Nanobody recognition of a PAAR motif protein

The target was a PAAR motif protein from Pseudomonadota, and the sequence used may represent a single domain of it. The binder was a nanobody of 125 residues.

Target sequence: MSGKPAARLADPVSHPLPPVLTGVPTSPNILIGYKPAWKGVPAASAAALKTAKKVSDTAIKVAKAATKAASGTPAFPAVKAACLASMGSTISSMSMGADIHICTTPYPIPPHGPGVVINGSKTVLINNLPAARQGDTVLEAIGGPNKISQGCMTVKIGG

Starting nanobody: EVQLQASGGGFVQPGGSLRLSCAASGYTFSVFAVGWFRQAPGKEREFVSAIDTYRSPRTYYADSVKGRFTISRDNSKNTVYLQMNSLRAEDTATYYCAPSFDVYGRWIPAGDEYWGQGTQVTVSS

In silico complex, binder last:
Amino acid sequence: MSGKPAARLADPVSHPLPPVLTGVPTSPNILIGYKPAWKGVPAASAAALKTAKKVSDTAIKVAKAATKAASGTPAFPAVKAACLASMGSTISSMSMGADIHICTTPYPIPPHGPGVVINGSKTVLINNLPAARQGDTVLEAIGGPNKISQGCMTVKIGG
Amino acid sequence: EVQLQASGGGFVQPGGSLRLSCAASGYTFSVFAVGWFRQAPGKEREFVSAIDTYRSPRTYYADSVKGRFTISRDNSKNTVYLQMNSLRAEDTATYYCAPSFDVYGRWIPAGDEYWGQGTQVTVSS
């Protein structure tokens, strides 16, 4: 069973703005097919980030419901902005040198914000971090999951 | 799922002290801010105190408890504490803790599913 195509800076993602992985690579001279390789977070960071994301998404869901009820709760965009700030800080502190994507896809306000790959290779490391591949999930500060939709077809990474 | 359990309540005379604990098992607690809320019978739930996620954490207090209550966080024990000193009859309530967010100076809990049964504090002579 062969692996999945390796992911790099500028490889396509499913969210439309931008439709490719962006950001400043943390290992710019490690190239796959002439593009900097993309690295995800360690498994421990991924677990912590998934927990934080569930809590954040719940708060956003509750605020949406409360706004529809015209209650005295904070405005829905304000809750999303607070969640974006909290998750953005958490992503930064848990990244451990992983590459950080910046998603500007609307939600509808504010945009999704920073994201990291949470399910990179368990067997192939780049600078001691999981190598990202086609099909891997980019967990973004707010909003639904992003996904790497295409990678380098000539370089496959298992695991 | 994240569940936070509040404990340490009891009966105490006015002027007394109690320390409440807020713990989650099996989860990395340090990645979200935690707030304490209380509800007396017949009243709406109100904010008491919160602590953020920074290593030198910022702390927040309702005006009614400033100077008497101190919130702290021990990430190695996955626990947040609320030290309550100089207790008054009006502090009588069920106390709850939950993952929480600061929305432009107003602290809100993430959702009702995160705070458990709470812990009763009764201040009475």

Residues are numbered sequentially along each chain, not by an antibody convention. The site on the target comprised helical stretches from Ala48 to Val62 and from Ala78 to Met94, together with a loop containing Gly72, Thr73 and Pro74. Much of its surface was alanine, valine and threonine. All structures here were modeled, and every effect on binding is a prediction rather than a measurement.

The starting nanobody met this surface mainly through its first and third binding loops, CDR1 and CDR3. It served as the initial running best, and each design was made from, and compared with, the running best of the time.

The first design, V31I/A110L, gave a large predicted loss. In CDR1, Val31 had rested against the target's Ala52 and Thr90, while Ala110 in CDR3 had formed a backbone-to-backbone hydrogen bond with the target's Ala59. With both side chains enlarged, the nanobody could not be placed with confidence. Crowding was a plausible cause, although the two changes could not be judged separately.

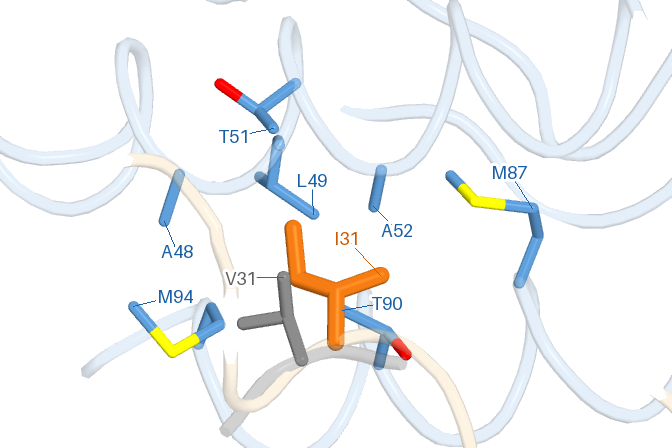
V31I overlaid on the earlier pose, with the old side chain gray, the new one orange, and target residues including Ala52, Thr90 and Met94 blue. These views use one predicted model apiece and draw its polar contacts as dashes; the text goes by what most predictions agree on, which may be fewer bonds.

With V31N, predicted binding was much weaker. Asparagine is close to valine in size, but its amide needs hydrogen-bond partners when it leaves water. The packing against the target's Ala52 and Thr90 gave way to an uncertain pose, suggesting that this patch preferred a nonpolar side chain.

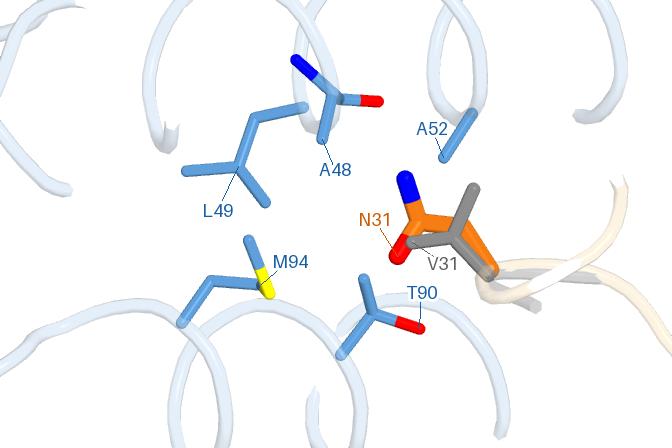
V31N overlaid on the earlier pose, near the target's Ala48, Ala52, Thr90 and Met94.

V103I/Y104N came out far behind in the prediction. Val103 of CDR3 had nestled among the target's Pro74, Ala78 and Val79, with its neighbor Tyr104 also lying on Ala78. No reliable arrangement emerged for the variant. Either the extra bulk of isoleucine or the loss of the aromatic surface could have been responsible.

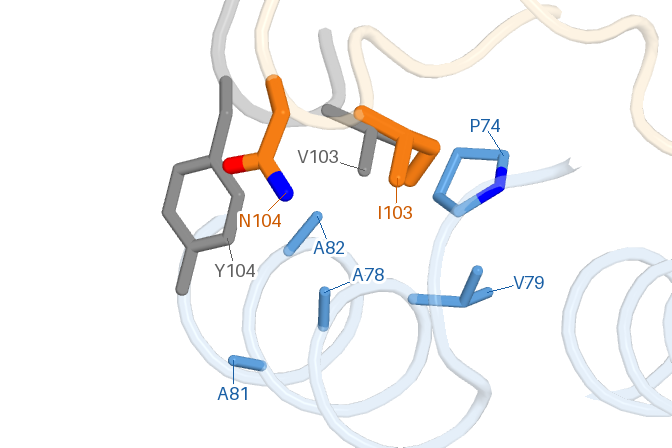
V103I/Y104N beside the target's Pro74, Ala78, Val79 and Ala82.

D102G was expected to hurt binding. Asp102 of CDR3 had only grazed the target's Ala82, so direct contact did little to explain the loss or the variant's doubtful placement. Glycine allows a backbone more freedom, and it may have loosened the loop between the binder's Phe101 and Val103.

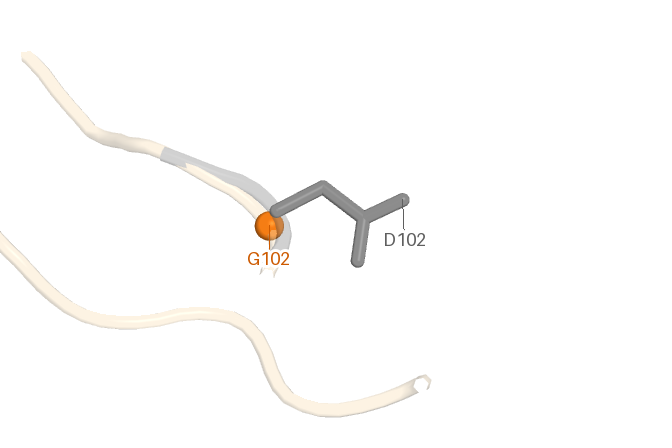
D102G overlaid on the earlier pose, with no target residue near enough to be drawn.

Y27W was predicted to improve binding. Tyr27 of CDR1 had lain against the target's Thr51, whereas the tryptophan kept no consistent contact with the target. The contacts therefore did not explain the gain, though the larger ring may have helped shape CDR1 itself. This design became the running best, and Trp27 was carried forward.

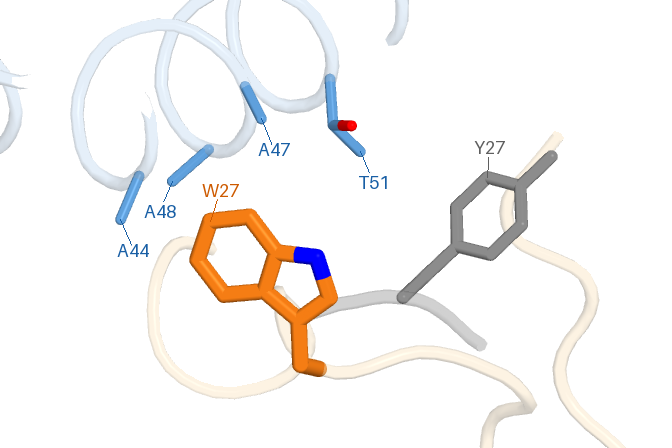
Y27W near the target's Ala44, Ala47, Ala48 and Thr51.

Y114F left predicted binding about the same. Tyr114 of CDR3 had covered the target's Val55 and Thr58 and made a hydrogen bond to Thr58. Phenylalanine kept the packing without that bond, and the binder's Glu113 also settled against Thr58. The ring appeared to matter more than the hydroxyl, although the added contact may have offered some compensation. The running best kept its tyrosine.

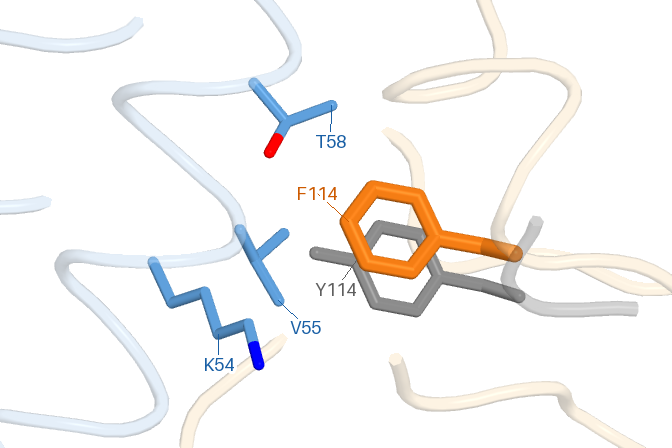
Y114F beside the target's Lys54, Val55 and Thr58.

G111E brought a large predicted loss. Gly111 of CDR3 had just brushed the target's Thr58, and the glutamate variant found no convincing position on the target. A long, charged side chain may have been hard to accommodate there, or the loop may have needed a backbone shape that glycine adopts most easily.

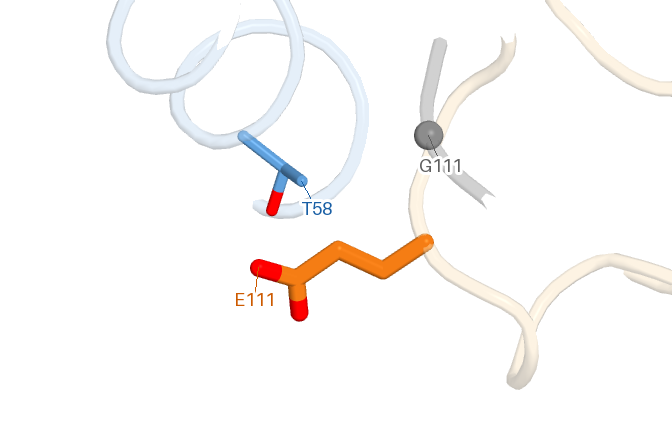
G111E near the target's Thr58.

W27Y/V103I was predicted to impair binding greatly. It restored the original tyrosine in CDR1 and added a carbon to the CDR3 side chain that had fitted against the target's Pro74, Ala78 and Val79. The resulting complex was poorly defined. Since Tyr27 had supported a defined pose in the starting nanobody, suspicion fell on isoleucine in a close-fitting space, though the reversion presumably contributed to the loss.

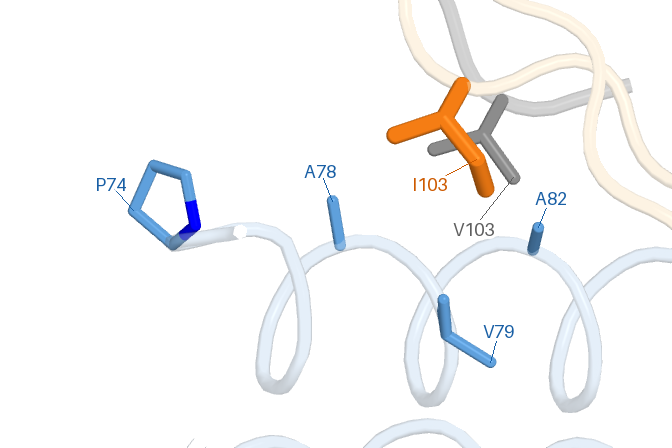
V103I among the target's Pro74, Ala78, Val79 and Ala82.

For F101A/E113A, both in CDR3, predicted binding was far weaker. Phe101 had spanned the two helical stretches, touching the target's Val55, Ser56, Ala59, Cys83 and Ser86, whereas Glu113 had scarcely reached the target's Thr58. The double alanine variant had no dependable pose. Removal of the central hydrophobic group seemed the likelier cause, but it was not tested alone.

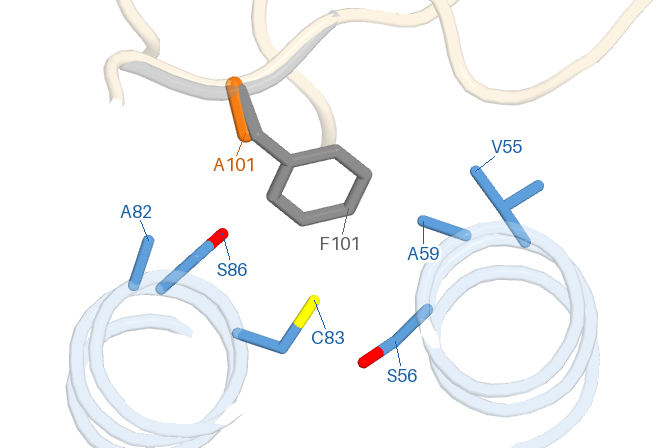
F101A overlaid on the earlier pose, among the target's Val55, Ser56, Ala59, Cys83 and Ser86.

P99I came out far behind the running best in the prediction. Pro99, near the start of CDR3, had leaned on the target's Val55, and with isoleucine the nanobody's placement became uncertain. Both residues are nonpolar, so the loss probably reflected proline's compact shape or the restraint its ring places on the backbone.

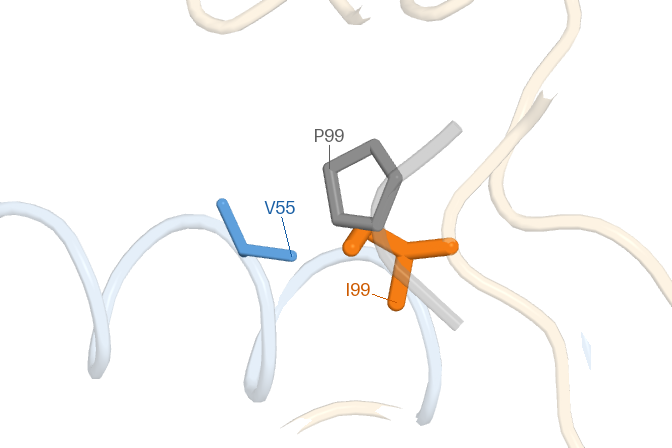
P99I beside the target's Val55.

V31Y/R106S was expected to hurt binding severely. In the running best, Val31 had touched the target's Ala52, Thr90 and Met94, and Arg106 of CDR3 had hydrogen-bonded to the backbone of the target's Gly72. The variant could not be positioned reliably. Tyrosine may have been too large for the valine's place, and serine too short to reach the target loop, but their separate effects were unknown.

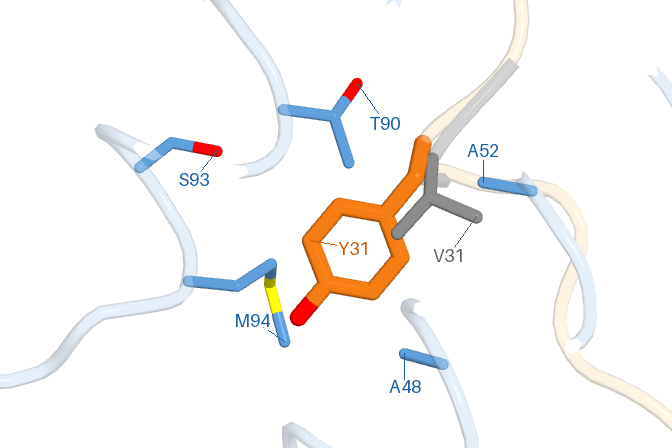
V31Y overlaid on the earlier pose, near the target's Ala48, Ala52, Thr90 and Met94.

Y114S produced a large predicted loss. Serine retained a hydroxyl but lacked the ring that had covered the target's Val55 and Thr58, and no clear binding mode remained. Because phenylalanine had been tolerated here, the result supported the inference that ring packing was this position's main contribution.

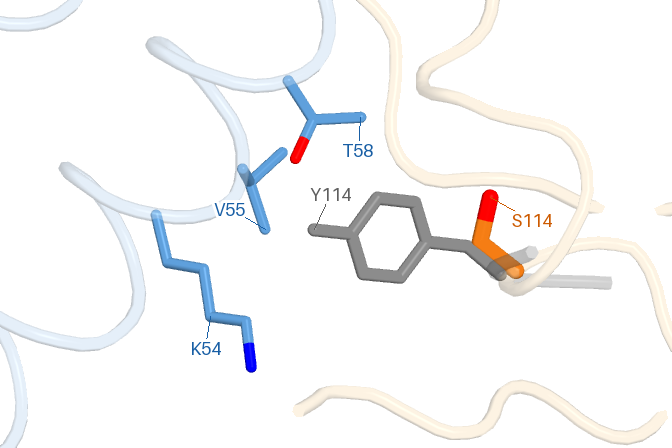
Y114S overlaid on the earlier pose, beside the target's Lys54, Val55 and Thr58.

Predicted binding was much weaker with V103P/Y104G. The original pair had covered the target's Pro74, Ala78 and Val79, while the replacements yielded no trustworthy model of the complex. Proline restricts the backbone and glycine frees it, so the changes may have reshaped CDR3 as well as removing packing surface.

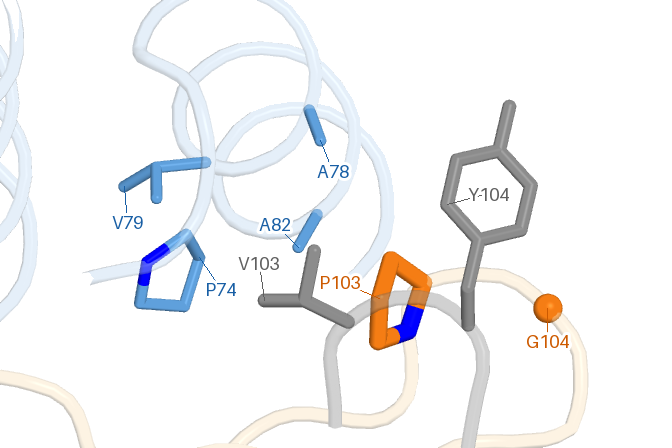
V103P/Y104G near the target's Pro74, Ala78, Val79 and Ala82.

R106L was predicted to impair binding sharply. The binder's arginine had donated a hydrogen bond to the backbone of the target's Gly72, whereas leucine made no lasting contact with the target. Even beside a largely nonpolar site, a backbone carbonyl can be a useful partner, and the shorter hydrocarbon side chain apparently lacked both the reach and the chemistry to use it.

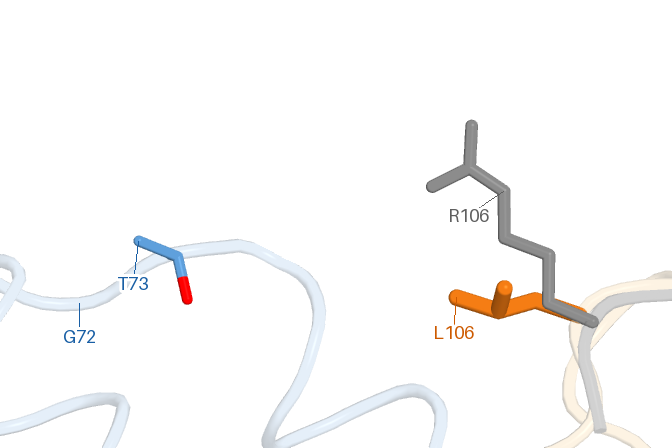
R106L near the target's Gly72 and Thr73.

F32L/F101L came out ahead in the prediction. In the running best, Phe32 of CDR1 had only skimmed the target's Thr51, but Leu32 packed against both Thr51 and Val55. In CDR3, Leu101 kept the contact with the target's Cys83 and added Ala82, giving up Val55, Ser56, Ala59 and Ser86. Elsewhere, the binder's Val31 gained contact with the target's Ala48, while its Ile108 lost contact with the target's Val79.

The leucines may have let the loops settle more comfortably on the helices while keeping the interface hydrophobic. Neither change could be credited alone. Both joined Trp27 in the new running best.

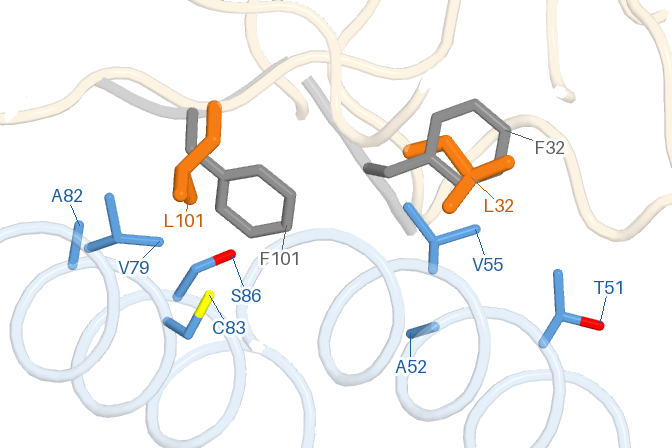
F32L/F101L among target residues including Thr51, Val55, Ala82 and Cys83.

A110E/Y114F gave a large predicted loss. The binder's Ala110 had shared a backbone hydrogen bond with the target's Ala59, and Tyr114 had engaged the target's Val55 and Thr58, but the variant's pose was unresolved. Y114F had been neutral in an earlier background, which made glutamate the likelier cause. Where two backbones approach so closely, a large charged group may be difficult to house.

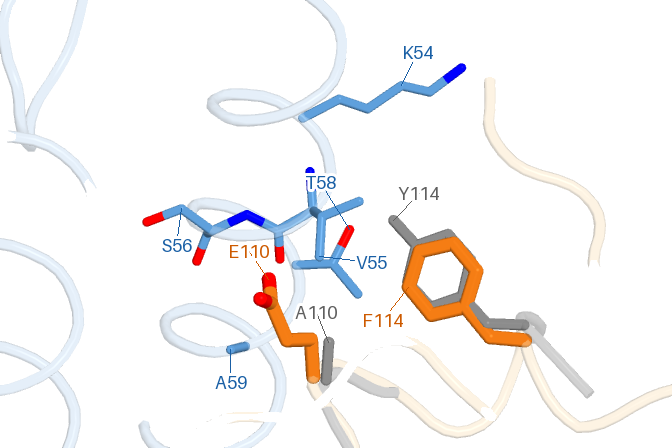
A110E/Y114F overlaid on the earlier pose, beside the target's Val55, Thr58 and Ala59.

With P99V, predicted binding was weaker. Valine touched the target's Val55 just as the binder's proline had, so the contacts did not account for the difference. Taken with the isoleucine result, this suggested that a branched nonpolar residue could not replace proline's influence on the shape of CDR3. Pro99 was retained.

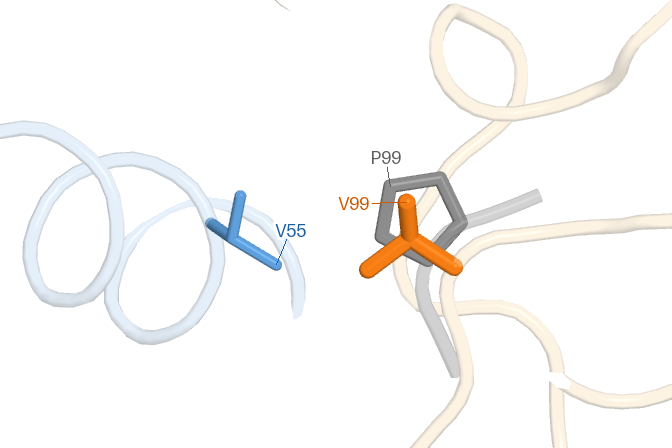
P99V beside the target's Val55.

The best design overall was Y27W/F32L/F101L. Its predicted binding was much stronger than that of the starting nanobody, and its interface was modeled with moderate confidence.

Final nanobody: EVQLQASGGGFVQPGGSLRLSCAASGWTFSVLAVGWFRQAPGKEREFVSAIDTYRSPRTYYADSVKGRFTISRDNSKNTVYLQMNSLRAEDTATYYCAPSLDVYGRWIPAGDEYWGQGTQVTVSS

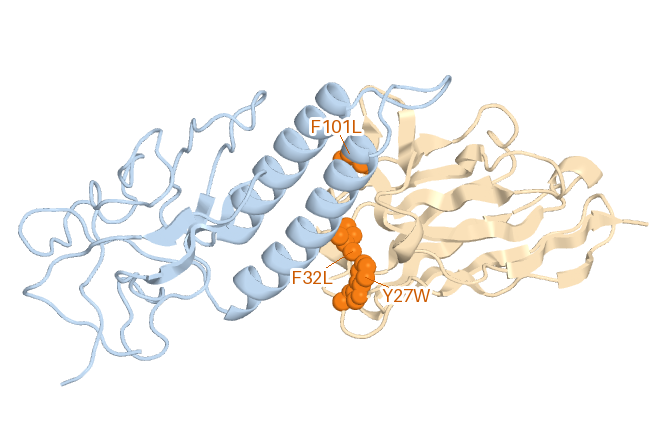
The whole final complex, with the target pale blue, the binder pale orange, and the side chains changed by Y27W/F32L/F101L as orange spheres.

The predictions favored a binder that met this target's helices with nonpolar side chains of modest size. In CDR1, Val31 lay against the target's Ala48, Thr90 and Met94, and Leu32 against its Thr51 and Val55. In CDR3, Pro99 met the target's Val55, Leu101 its Ala82 and Cys83, and Val103 the patch around its Pro74, Ala78 and Val79, flanked by the binder's Tyr104 and Ile108. The two leucines were favored as a pair. Binder position 114 called for an aromatic ring over the target's Val55 and Thr58, and tryptophan was preferred at position 27 despite having no steady contact. Polar anchoring came from Arg106 reaching the backbone of the target's Gly72, and from Ala110 pairing with the backbone of its Ala59.

The predictions disfavored a polar residue at binder position 31, glycine at 102, glutamate at 111, and the loss of Pro99, Arg106 or the ring at 114. Larger side chains at 31, 103 and 110, alanine at 101, and removal of the ring at 104 also looked unfavorable, although these were seen only alongside other changes. Overall, the models favored close nonpolar packing, preserved hydrogen bonds to the target's backbone, and retention of the residues likely to hold CDR3 in shape.